Researcher: How does a nanobody cover exposed leucines and isoleucines on helices that also bristle with charged side chains? That is the problem posed by this site on bacterial small ribosomal subunit protein uS9.

The target sequence is MEKTNALGRRKEATARVNILHGEGSGKFTINGEDYKKYFPQGIYQLIIEQPFKILGLEGRYDFTANTRGGGVKGQAEAIRLGISRALIAINPEYRSLLKKSGLLTRDPRVVERKKPGKKKARKSFQFSKR

The starting nanobody, numbered sequentially along its chain, is QVQLQESGGGLVQAGGSLRLSCAASGTISNILFMGWYRQAPGKEREFVAAIFSSGDTDYADSVKGRFTISRDNAKNTVYLQMNSLKPEDTAVYYCAVIKIGRDYRDLKAYWGQGTQVTVSS

Predicted structure:
Amino acid sequence: MEKTNALGRRKEATARVNILHGEGSGKFTINGEDYKKYFPQGIYQLIIEQPFKILGLEGRYDFTANTRGGGVKGQAEAIRLGISRALIAINPEYRSLLKKSGLLTRDPRVVERKKPGKKKARKSFQFSKR
Amino acid sequence: QVQLQESGGGLVQAGGSLRLSCAASGTISNILFMGWYRQAPGKEREFVAAIFSSGDTDYADSVKGRFTISRDNAKNTVYLQMNSLKPEDTAVYYCAVIKIGRDYRDLKAYWGQGTQVTVSS
């Protein structure tokens, strides 16, 4: 079975993510458990699912992750970063959308503060209809 | 919470053009981007193009230079101008809205019903 691995980190949490290349059923396993059992709170499940949703890949891949350190939130974010990096290794075209969506930074709030509410946004709007 | 209505699909010969439209209604706040995805028969859905709230755009390599995404903020409508169409572009095209949920760590995706684009050789 082909697989692609990558690392993700957030604060003190680290995650090694393996994405399985075969036809997947959307099966996600974290530290040997189903991801919904490992993260019972829905918000962390949503964090894990984000890279797949953004790329339109829901149900396409299965993954396993081994995570250590940090708290629950840090682990979920570390896994998300690992998933994002693994997907880019599968298809480098994914990098741009994931980066612009804030999934390649260890602190997604930094990406929101850098959004073009500054000068970049004004230049980009000159071609908008209306 | 977000309703999406696509239009503009149809049958066109290779080399031709189509313009897709997608009107969004409902709870339209906190949008990260609006975009287009497509799914050909027997294939997985793939990303086509996105336009972010900032105005920045992104395209799949297979459509770069041929497709242009744009938006009309007053109408909450996004457009996909598709030029130089190829038979490989044949698919159902879906509009999507990606919202930042309760905070920027929580993203939600909303999908339209899809519009068929068929490119004959």

Modeller: Every structure and binding effect here is a computational judgement of a modelled interface, not a measurement. Each mutant is built on the best design so far and compared with it.

Researcher: What about S54F with T57W, in the binder's CDR2? S54 has no steady contact, and T57's backbone hydrogen-bonds to target K100.

Modeller: The pair is predicted to weaken binding. W57 keeps that bond, F54 only grazes K100, and the pose shifts. The added bulk apparently finds little to cover.

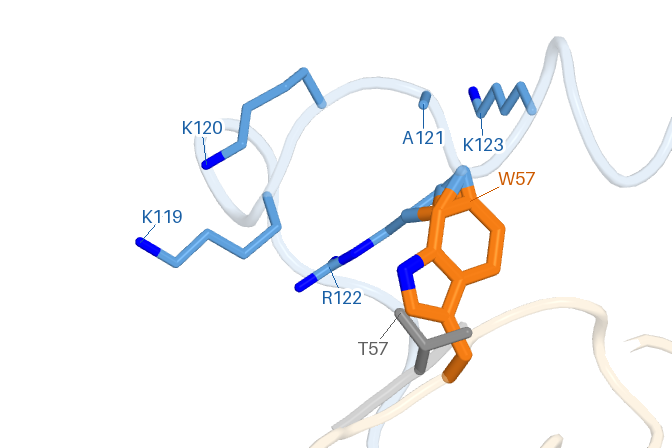
T57W near target K119 to K123, with the old side chain gray, the new one orange and the target blue. These views use one predicted model apiece and draw its polar contacts as dashes; the discussion ignores those that don't recur across predictions.

Researcher: And F33N with D56G? F33, in CDR1, rests against target I54 and L97, while D56 has no lasting contact.

Modeller: This mutant is predicted to weaken binding greatly. No reliable pose emerges, so I can only infer that a small polar residue covers those hydrophobic side chains poorly; the glycine may also matter.

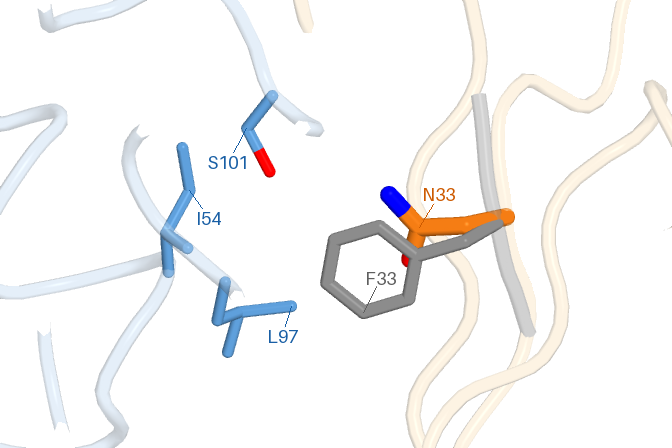
F33N laid onto the earlier pose, with target I54, L97 and S101.

Researcher: S54V with D58E? D58, in CDR2, hydrogen-bonds to target S96 and the L97 backbone.

Modeller: Together they are predicted to weaken binding. V54 makes no steady contact. E58 gains a salt bridge to target K100 but loses the L97 bond as the pose shifts. An exposed ion pair may repay little, since water competes for both charges.

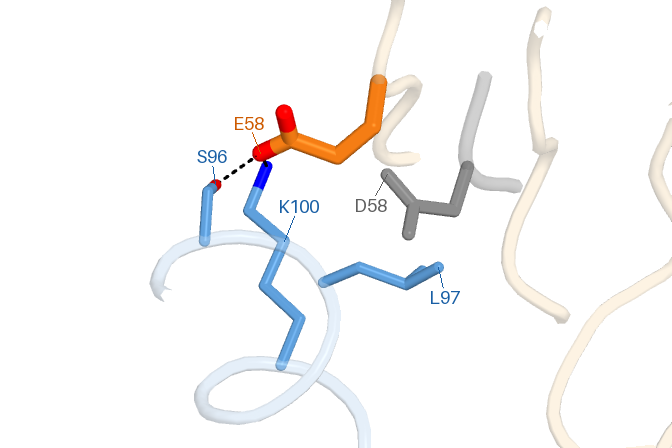
D58E with target S96, L97 and K100.

Researcher: F33L with S54N trades the ring on target I54 and L97 for a smaller hydrophobe, and alters the free serine.

Modeller: That is predicted to weaken binding. L33 only brushes target L97 and S101, and N54 stays unengaged. Leucine may lack the ring's reach.

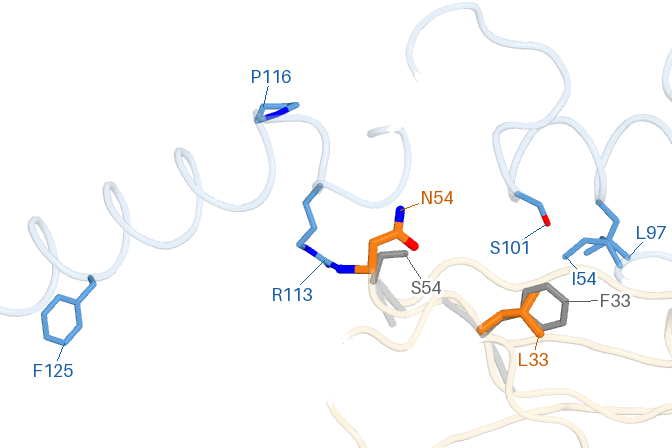
F33L and S54N with target I54, L97, S101, R113, P116 and F125.

Researcher: L32V with G55S? L32, in CDR1, lies against target S101; G55, in CDR2, has no steady partner.

Modeller: The combination is predicted to weaken binding sharply, with no trustworthy pose. Either mutation might distort its loop, but there are no contacts to judge by.

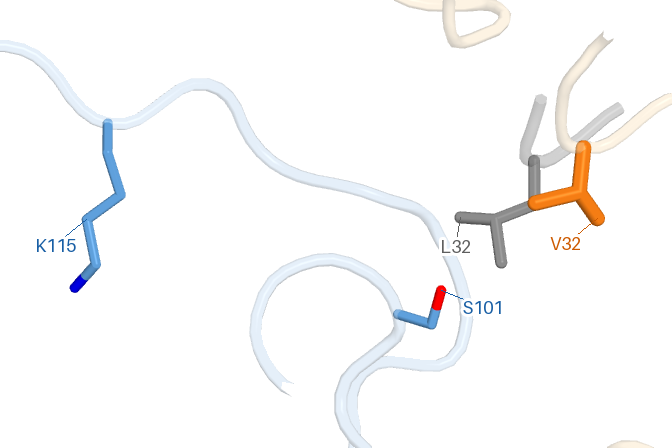
L32V with target S101 and K115.

Researcher: What does R105Y do in CDR3? The arginine leans on target I47 and K73, and its backbone bonds to Q50.

Modeller: It is predicted to strengthen binding, and is carried forward. In a shifted pose, Y105 keeps the Q50 bond and covers target I43 and I47, while binder D106 meets target L46. Tyrosine probably suits this hydrophobic patch, and it removes a positive charge beside K73.

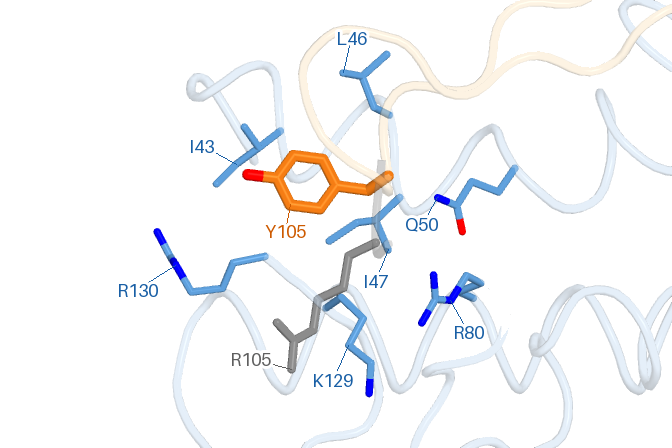
R105Y with target I43, L46, I47, Q50, R80, K129 and R130.

Researcher: F33I with F52Q? Both rings contact target L97; F33 also touches target I54, and F52, in CDR2, touches K100.

Modeller: Replacing both is predicted to weaken binding severely, and the pose is uncertain. Lost cover over L97 is a plausible cause, though the two effects can't be separated.

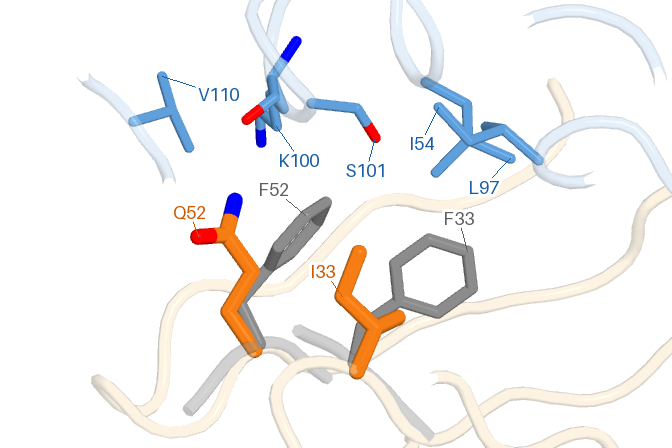
F33I and F52Q laid onto the earlier pose, with target I54, L97, K100, S101 and V110.

Researcher: Y104P, in CDR3? The tyrosine only skims target Q50 and E112.

Modeller: Predicted binding is about unchanged, so Y104 stays. The pose moves and proline still grazes Q50, suggesting that the ring contributes little in this design.

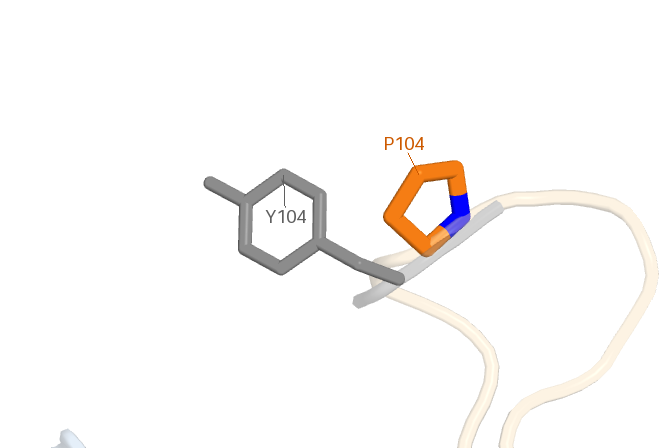
Y104P, with the old binder laid onto the new pose.

Researcher: How about Y104F with D106L, changing that tyrosine and the aspartate against target L46?

Modeller: These are predicted to weaken binding. F104 reaches target I43, and L106 covers I43, L46 and I47, but the pose shifts and binder L107 loses its backbone bond to target K53. The extra packing may come at the expense of the loop's fit.

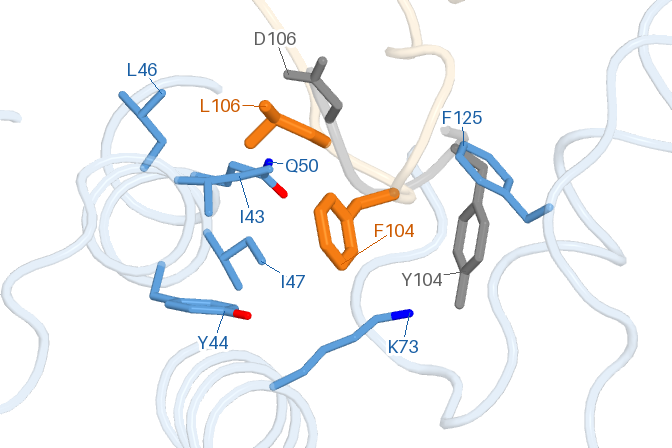
Y104F and D106L with target I43, Y44, L46, I47, Q50, K73 and F125, the old binder laid onto the new pose.

Researcher: D103N? That CDR3 aspartate has no steady contact.

Modeller: It is predicted to leave binding much the same, and isn't kept. N103 also stays off the target, so the charge seems unimportant.

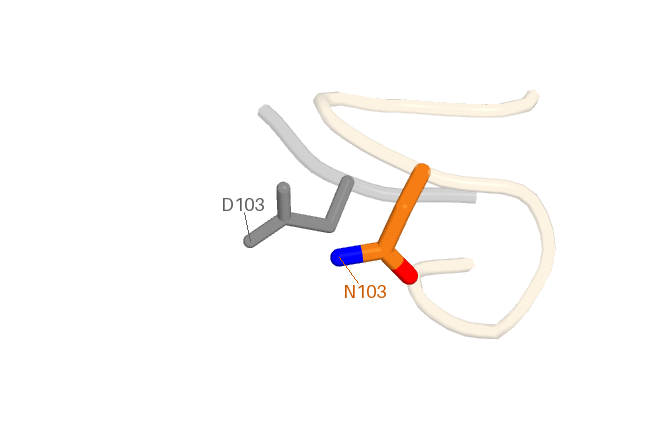
D103N, with no target residue close enough to draw.

Researcher: F33M puts a flexible hydrophobe where the ring meets target I54 and L97. How does it fare?

Modeller: It is predicted to weaken binding by a large margin. The pose shifts, and M33 loses I54 and hardly reaches L97. Shape seems to matter beyond hydrophobicity.

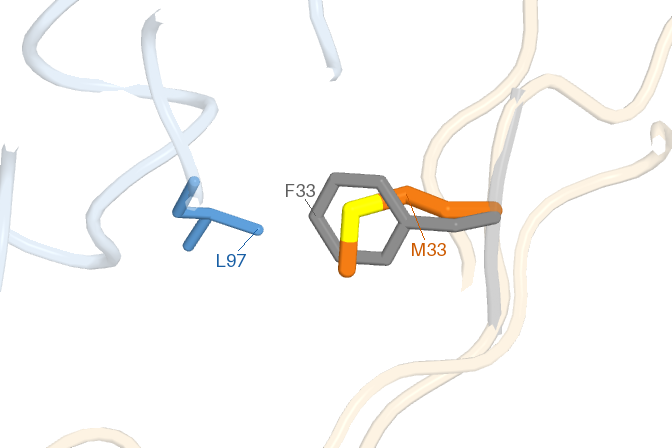
F33M with target L97, the old binder laid onto the new pose.

Researcher: And F33Y, adding a hydroxyl to that same ring?

Modeller: Even this is predicted to weaken binding, though less. Y33 stays on target L97 but swaps packing against target I54 for a bond to its backbone. The spot appears to prefer a wholly nonpolar ring.

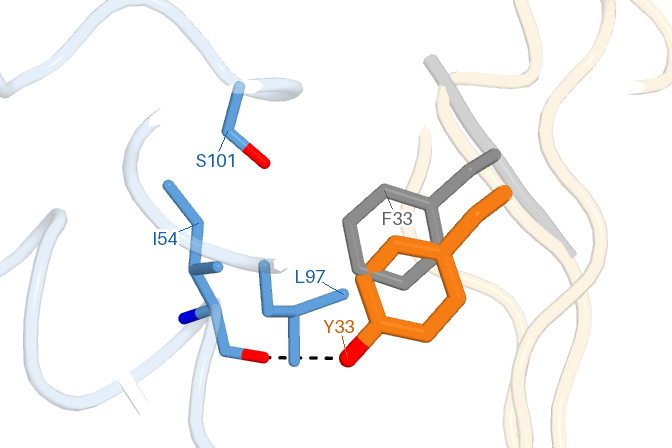
F33Y with target I54, L97 and S101.

Researcher: F52L with D58A? F52 covers target L97 and K100; D58 bonds to S96 and L97, and now also touches K100.

Modeller: The two are predicted to weaken binding. L52 loses L97, while A58 sits against all three without the aspartate's hydrogen bonds. Either loss could be responsible.

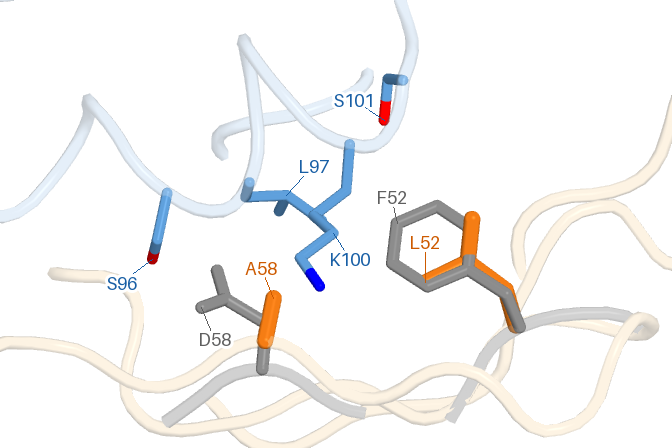
D58A and F52L with target S96, L97, K100 and S101.

Researcher: What about D58A with D103N, removing that bonded aspartate and the free one?

Modeller: This mutant is predicted to strengthen binding, and both mutations are kept. A58 nestles against target S96 and K100, the pose shifts, and binder Y59's backbone bonds to S96. D103N alone was neutral, which points to D58A; a small side chain may let the strand settle against the helix. It also suggests that F52L caused the previous setback.

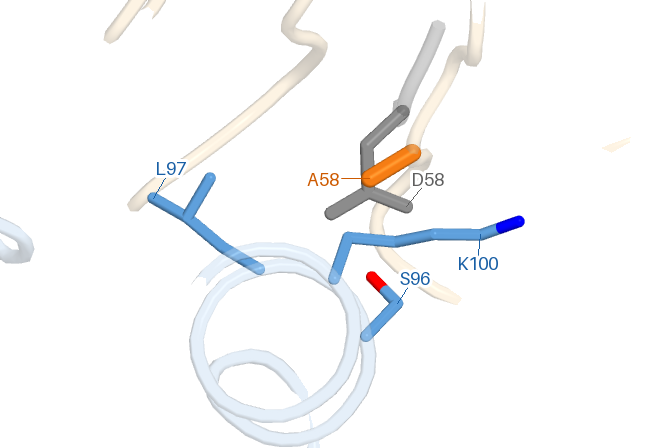
D58A with target S96, L97 and K100.

Researcher: D106W, where the aspartate rests on target L46?

Modeller: Tryptophan is predicted to weaken binding substantially. It still contacts only L46, while binder Y104 loses target E112 and binder D61 loses its backbone bond to target E93. Its bulk may disturb the fit, though the contacts don't explain so large a drop.

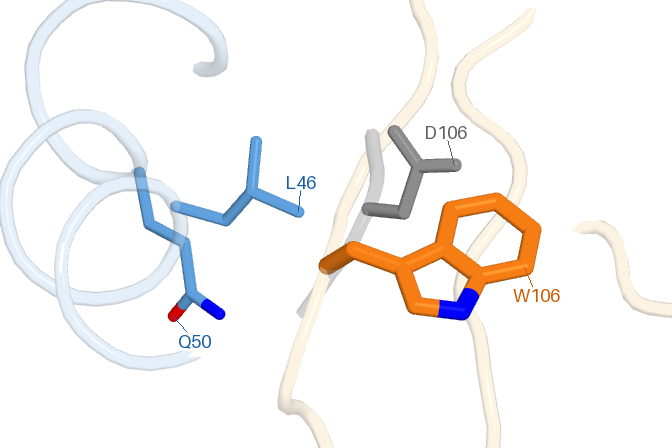
D106W with target L46 and Q50.

Researcher: I100E with L107S, both in CDR3? I100 touches target K115; L107 lies on target Q50 and I54, with a backbone bond to K53.

Modeller: They are predicted to weaken binding greatly. E100 forms no steady contact with the lysine, S107 barely reaches its neighbours, and binder Y105 loses its Q50 bond. Lost nonpolar packing at either position could account for it.

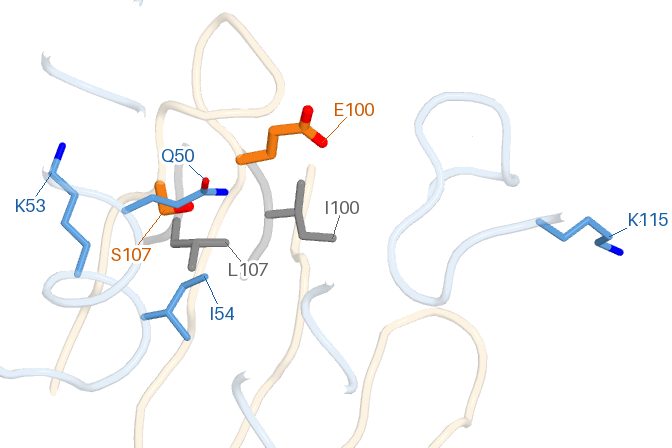
L107S and I100E with target Q50, K53, I54 and K115.

Researcher: Y104L with Y105N? Y104 now contacts target V111 and E112, and Y105 covers I43 and I47 while hydrogen-bonding to K73 and E112.

Modeller: This pairing is predicted to weaken binding. In a shifted pose, L104 loses V111 and E112. N105 bonds to target Q50 and R80 but, of Y105's side-chain partners, keeps only I47. The new bonds apparently can't replace the rings' contacts.

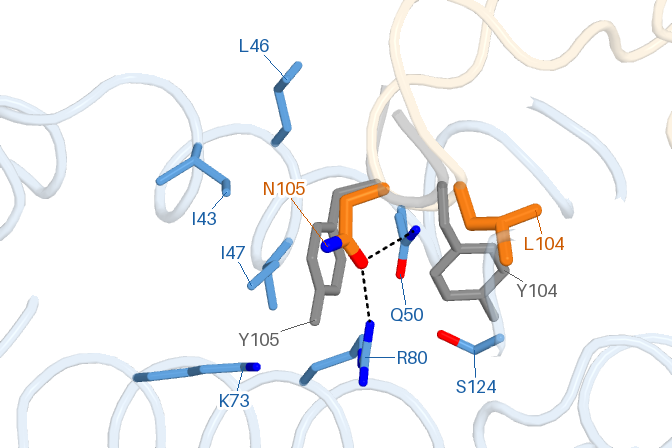
Y105N and Y104L with target I43, L46, I47, Q50, K73, R80 and S124.

Researcher: F52Q with T57Q? F52 spans target L97, K100 and S101, whereas T57 now just grazes K100.

Modeller: The mutant is predicted to weaken binding drastically. Q52 bonds to the K100 backbone but leaves L97 and S101, and Q57 stays marginal. As with F52L, uncovering L97 is a likely cause, although neither mutation appears alone.

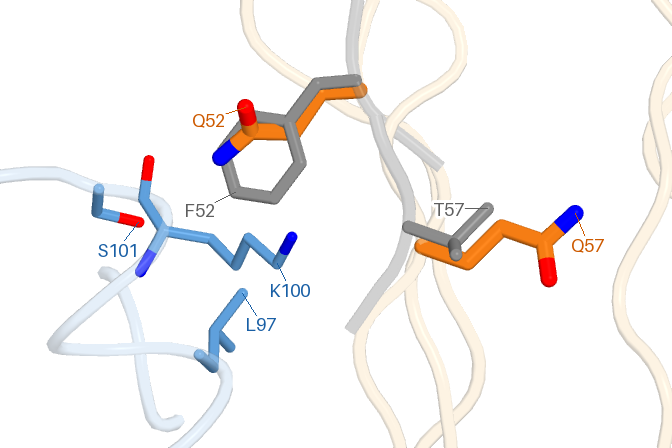
F52Q and T57Q with target L97, K100 and S101.

Researcher: Which design comes out best overall?

Modeller: The one carrying D58A, D103N and R105Y. It is predicted to bind far more strongly than the start, with a confidently modelled interface.

Its sequence is QVQLQESGGGLVQAGGSLRLSCAASGTISNILFMGWYRQAPGKEREFVAAIFSSGDTAYADSVKGRFTISRDNAKNTVYLQMNSLKPEDTAVYYCAVIKIGRNYYDLKAYWGQGTQVTVSS

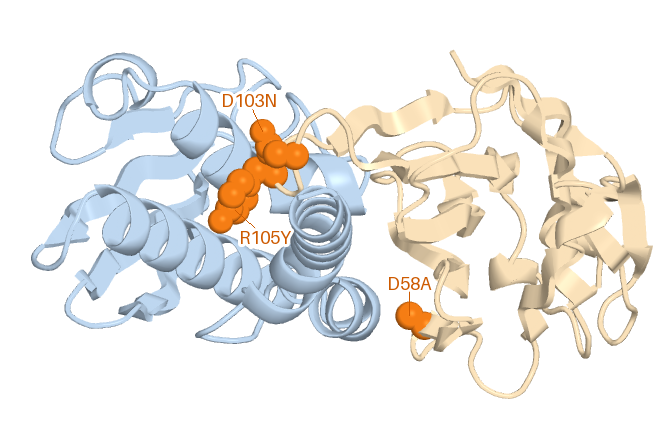
The final complex, with the target pale blue, the binder pale orange and the mutated side chains as orange spheres.

Researcher: So what does this target want from a binder?

Modeller: The predictions favor aromatic cover over two hydrophobic patches. Target I54 and L97 take phenylalanine at binder position 33, supported by F52, L107 and framework Y37 and F47. Target I43 and I47 take tyrosine at 105, which also hydrogen-bonds to nearby charges. Position 58 appears to suit a small, neutral side chain beside target S96.

They disfavor replacing F33, even with tyrosine, and putting tryptophan at 106. Paired mutations also caution against shrinking F52 or making I100 and L107 polar. An added salt bridge, hydrogen bond or greasy contact doesn't by itself improve predicted binding, particularly when existing packing is lost.